Our starting design is an antibody Fv that sits against the C-terminal stretch of its target, a DUF5615 family PIN-like protein from Halobacteria, possibly a single domain of it. All structures and binding outcomes here are computed, with no affinity measurements behind them.

The target: MARVQFLADEHIPGPFLTAVDSLGYEVLRVKDEFSEGTADRRLLEFGRETGRVVLTCDTRFTIVDNDIVTDHGGVIYADQAFLQTNPEDAANGIDRIATTMPADEIIENEFYLSDWV

The starting design: VH: QVQLQQPGAELVKPGASVKLSCKASGYIYASDRMHWVKQRPGRGLEWIGRILPFSGRTAYNEKFKSKATLTVDKPSSTAYMALSSLTSADSAVYYCARLTLSYKDLSMYWGQGTTLTVSS VL: QAVVTQESALTTSPGETVTLTCRSSTGAVGESYFPNWVQEKPDHLFTGLIGGVSNRAPGVPARFSGSLIGDKAALTITGGQTEDEAIYFCALSRGRHMVFGGGTKLTVL

Numbering runs sequentially along each chain. Binder residues are marked VH or VL, and unmarked residues belong to the target.

CDR-H1 and CDR-H2 follow the strand from E110 to Y112, with VH S31 hydrogen bonding to the Y112 backbone and to D115. CDR-H3 lies against R96, T100, M101 and W116. Next door, VL F34 covers M101 and P102, while VL R94 and VL R96 form salt bridges with D104 and E108. We make each candidate from the best design so far, the template, and compare it with that.

We begin with VH A30S/R33Q, which is predicted to leave binding about the same. VH S30 rests against Y112 and bonds to D115 through its backbone, just as alanine does. VH Q33 gives up the arginine's hydrogen bonds to N109 and the E110 backbone, and only grazes the target. Those bonds seem dispensable, and the template stays.

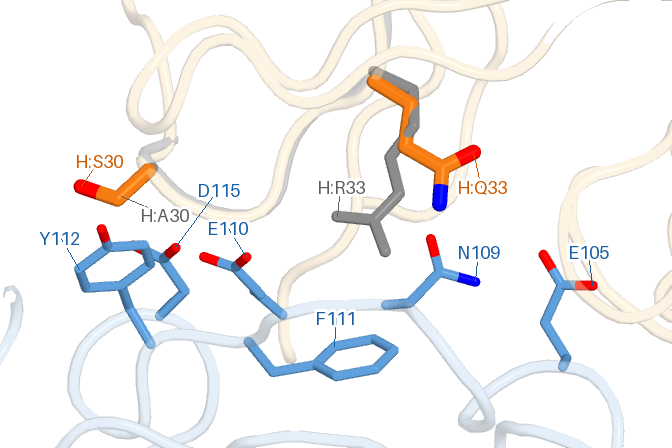
VH A30S/R33Q near N109, E110, Y112 and D115, with old side chains in gray, new ones in orange and target residues in blue. Dashes in these pictures mark polar contacts in a single prediction; the text goes by what most predictions agree on, which may be fewer bonds.

VH A30I with VL R94N is predicted to diminish binding. VH I30 still touches Y112, but both it and VH S31 lose their backbone bonds to D115, perhaps because a branched side chain crowds this spot. VL N94, shorter and neutral, loses the salt bridge to D104. Either change could be responsible, and we keep neither.

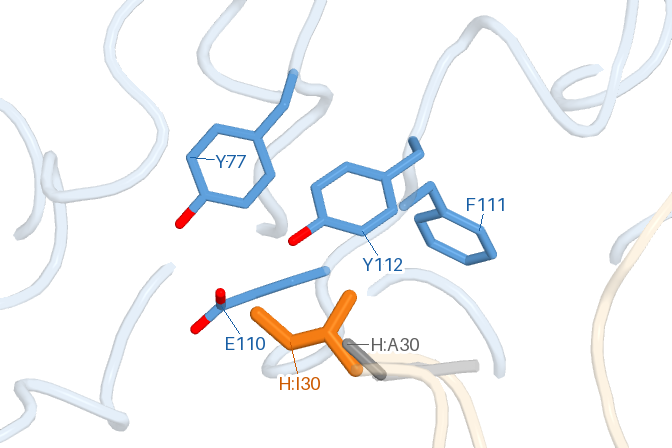
VH A30I near F111 and Y112, with the old binder laid onto the new pose.

Next comes VH Y103K/L106I, predicted to bind more tightly. VH K103 keeps the tyrosine's backbone bond to D115 and its contact with R96 and W116, and also reaches V117. Its charge lies near the like charge of R96, so the benefit may come from its long, flexible hydrocarbon stem. VH I106, meanwhile, leans on W116, where leucine meets T100. We cannot split the credit, and the pair becomes the template.

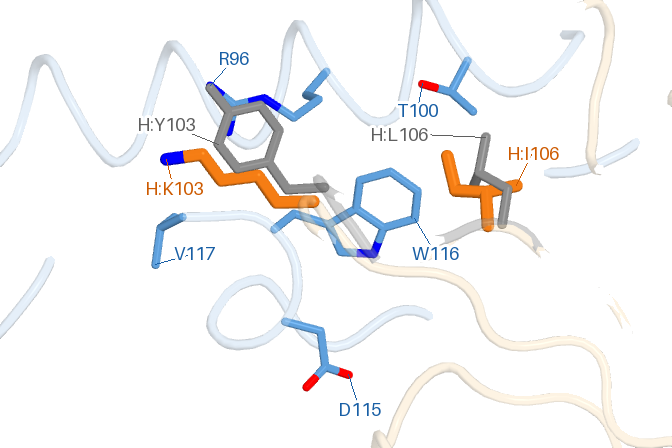
VH Y103K/L106I among R96, T100, D115, W116 and V117.

VH R33Q/R57P is predicted to boost binding. In the template, VH R33 forms a salt bridge with E105, while VH R57 forms one with E110 and hydrogen bonds to V69, T70 and H72. Glutamine only brushes the target, and proline simply rests against I68. VL G95 gains a bond to E105, and VL R96 one to T70. Why should shedding salt bridges help? Possibly these arginines cost more in lost water and mobility than they repay. Both substitutions go forward.

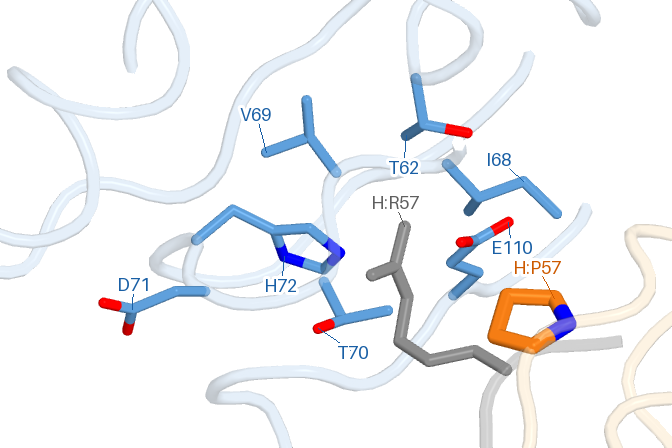
VH R57P beside I68, V69, T70, H72 and E110.

With VH F54Y and VL G95R, predicted binding is essentially unchanged. VH Y54 lies against Y112 as phenylalanine does. VL R95 keeps the backbone bonds to D104 and E105 and adds contact with D104, but loses the bond to N109 and brings its charge near R48. Gains and losses may cancel, and the template stands.

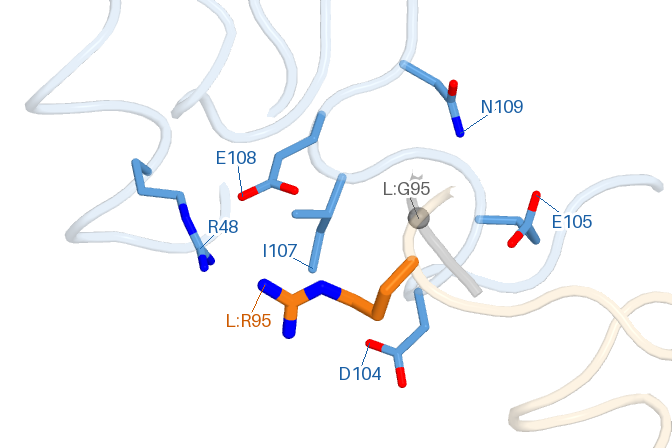
VL G95R near R48, D104, E105 and N109.

The candidate VH P57R/K103P is predicted to bind much more weakly. VH R57 recovers the salt bridge to E110 and bonds to T62. VH P103 stays against R96 and W116 but loses V117 and the backbone bond to D115, as we might expect of a residue with no amide hydrogen. VH I106 also comes away from T100 and W116. A disturbed CDR-H3 is plausible, though the arginine may contribute. We discard the pair.

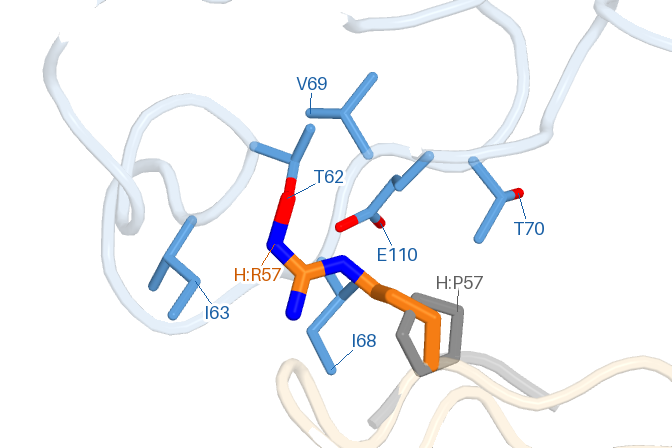
VH P57R near T62, I68 and E110.

VH P57R/K103Y restores two starting residues and is predicted to diminish binding sharply. This time VH Y103 keeps the backbone bond to D115, although it misses V117. VH R57 again pairs with E110, and VL R96 loses its bond to T70. So preserving the D115 bond is not enough to rescue this combination, and we stay with proline and lysine.

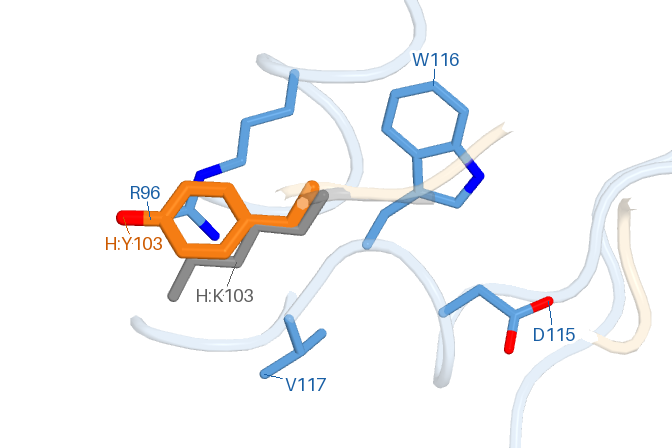
VH K103Y beside R96, D115, W116 and V117.

For VH S31Y/L52H, the prediction is far weaker binding. No reliable pose emerges, so we can reason only from the template. There, little VH S31 nestles against F111 while bonding to Y112 and D115, and VH L52 lies against E110. A tyrosine ring may not fit the serine's space, though the histidine could also matter. Neither is kept.

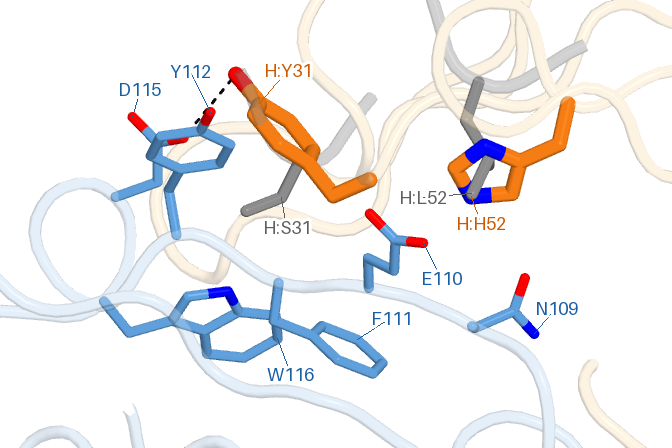
VH S31Y/L52H with E110, F111, Y112 and D115.

VH S31T/L101P with VL G30S is predicted to bind much more weakly, and its placement is too uncertain to read. Threonine adds a methyl group at the closely engaged VH S31 site. Proline constrains the backbone where VH L101 meets M101 and W116, while VL G30 only skims P102. The VH changes are the likelier suspects, and the template is unchanged.

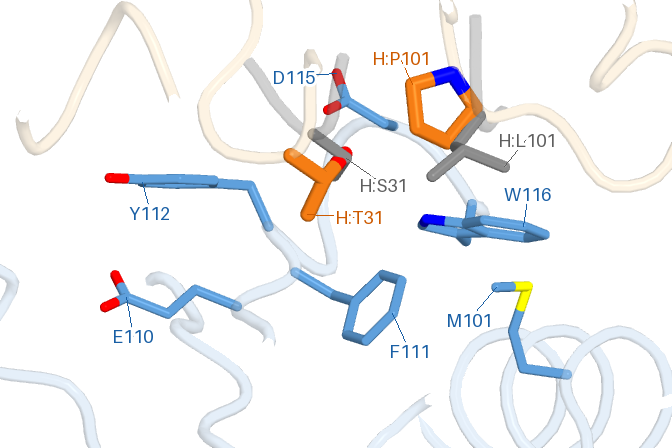
VH S31T/L101P laid onto the template's pose, near M101, F111, D115 and W116.

Now take VH F54S/L101F, which is predicted to diminish binding greatly. VH S54 loses the ring contact with Y112. VH F101 still meets M101 and W116, but the binder shifts. New interactions with E105 and N109 appear, while VH A30 and VH S31 lose their backbone bonds to D115, and the bond to Y112 goes too. The missing ring or the added bulk could unseat CDR-H1, and we retain neither.

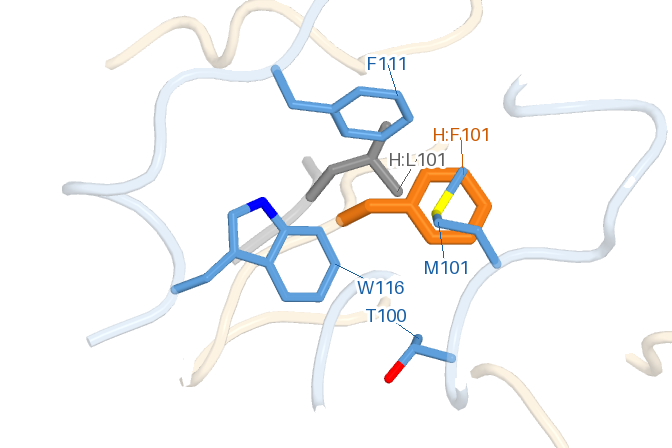
VH L101F among T100, M101, F111 and W116.

The candidate VL F34W/A57S/H97R is predicted to bind more tightly. VL W34 covers M101, P102 and E105 as before, and adds a hydrogen bond to the T100 backbone, something an indole NH can offer and phenylalanine cannot. VH L101 gives up its contact with M101. VL positions 57 and 97 make no lasting contact before or after, so tryptophan is the likeliest contributor, though it is not tested alone. All three join the template.

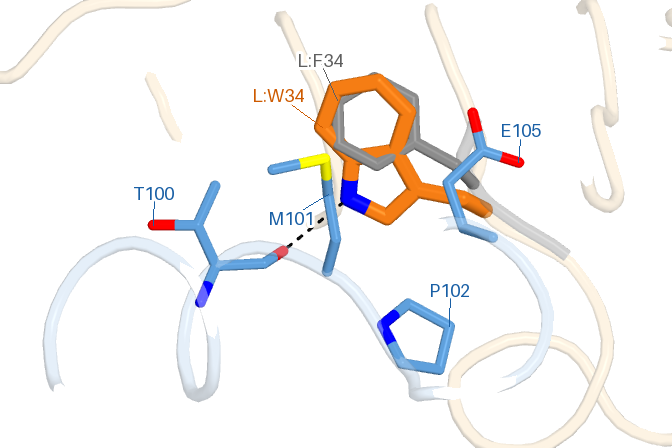
VL F34W against T100, M101, P102 and E105.

A large drop in binding is predicted for VH L101R with VL S93Y. The Fv adopts a different pose. VH R101 leaves W116 for Y112 and a salt bridge with D115, and VL Y93 bonds to D115, whereas serine bonds to E105. A charge in a hydrophobic spot, or a ring in a serine's place, may be incompatible with the original fit. We set this one aside.

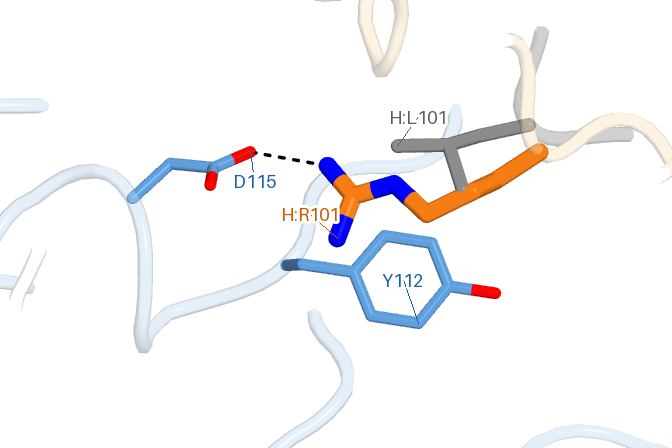
VH L101R near Y112 and D115, with the old binder laid onto the new pose.

VH A30E/P57R with VL W34F is predicted to diminish binding substantially. VH E30 gains a hydrogen bond to S114 but places a negative charge near D115. VL F34 loses the T100 bond, and VH R50 its bond to E108. VH R57 pairs with E110 once more. Each return of that arginine accompanies a large predicted loss, though always alongside other substitutions. The template holds.

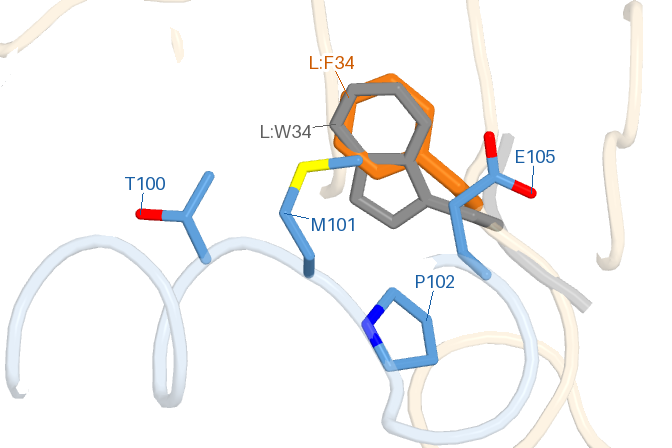
VL W34F beside T100, M101, P102 and E105.

Combining VH A30I/I106N with VL R96N gives much weaker predicted binding, with no dependable pose. Judging from the template, VH N106 puts a polar group where isoleucine touches T100 and W116, and VL N96 removes the charge that pairs with E108, from a side chain that also bonds to T70. VH I30 may again crowd CDR-H1. None goes forward.

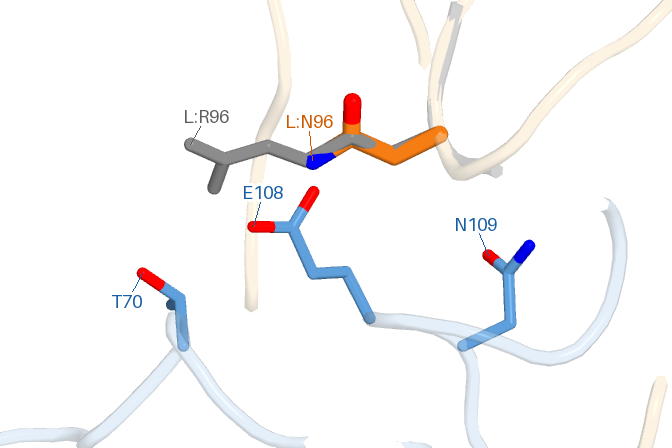
VL R96N laid onto the template's pose, near T70, E108 and N109.

VH Y29K/S102N is predicted to bind far more weakly. Both positions touch D115 before and after, so the contacts do not explain the loss. Notice that a lysine beside an aspartate does not automatically yield a salt bridge, and none appears here. We keep tyrosine and serine.

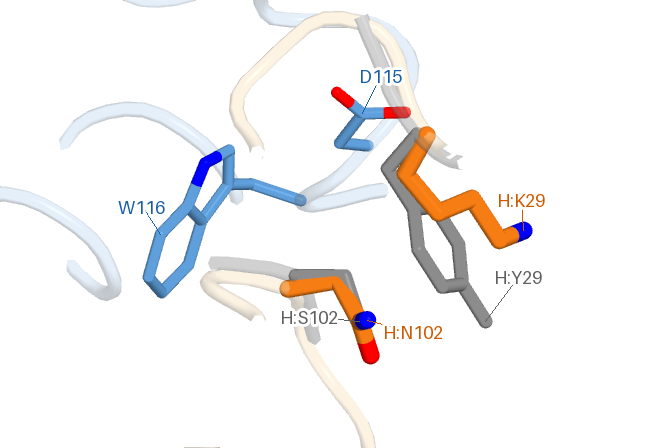
VH Y29K/S102N near D115 and W116.

VH K103L with VL W34F is predicted to diminish binding. VH L103 keeps the lysine's contacts with R96, W116 and V117 and its bond to D115, while removing the like-charge pairing. VL F34 loses the T100 bond, although VH L101 regains M101. That missing bond is the most visible explanation, but lysine may offer something leucine lacks. The template is retained.

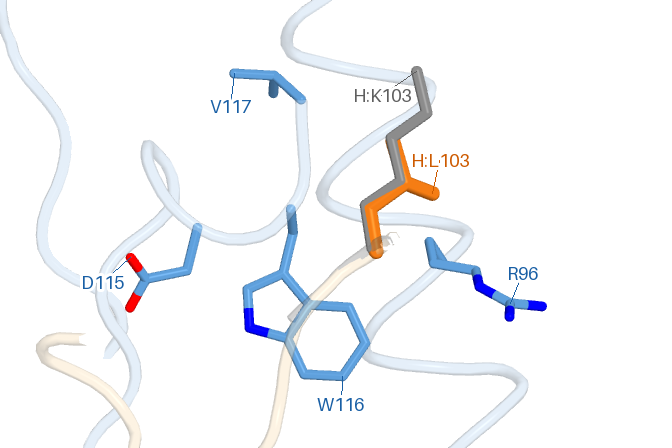
VH K103L among R96, D115, W116 and V117.

The best design overall therefore carries VH R33Q/R57P/Y103K/L106I and VL F34W/A57S/H97R. It is predicted to bind far more tightly than the start, with a confidently modelled interface.

Its sequence: VH: QVQLQQPGAELVKPGASVKLSCKASGYIYASDQMHWVKQRPGRGLEWIGRILPFSGPTAYNEKFKSKATLTVDKPSSTAYMALSSLTSADSAVYYCARLTLSKKDISMYWGQGTTLTVSS VL: QAVVTQESALTTSPGETVTLTCRSSTGAVGESYWPNWVQEKPDHLFTGLIGGVSNRSPGVPARFSGSLIGDKAALTITGGQTEDEAIYFCALSRGRRMVFGGGTKLTVL

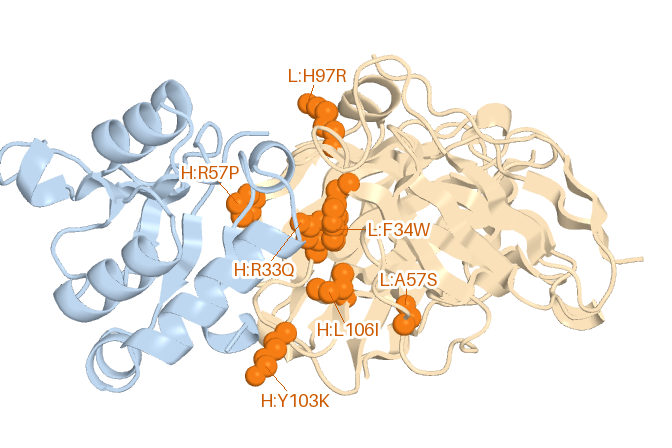
The final complex, with the target in pale blue, the binder in pale orange and side chains that differ from the start as orange spheres.

So what does this target want? Bearing in mind that these substitutions come in groups, the predictions favor small residues at VH 30 and 31, keeping the hydrogen bonds to D115 and the Y112 backbone, and an aromatic ring at VH 54 against Y112. Around W116, they favor aliphatic side chains at VH 101 and 106, and lysine at VH 103, reaching V117 while its backbone bonds to D115. They favor tryptophan at VL 34, covering M101 and P102 and bonding to T100, and arginines at VL 94 and 96 to meet D104 and E108.

Salt bridges are not rewarded everywhere, since glutamine at VH 33 with proline at VH 57 is preferred to the arginines. The predictions also caution against bulk or negative charge in CDR-H1 near D115, against proline or polar replacements at VH 101 and 106, and against proline at VH 103, where it breaks the backbone bond to the target.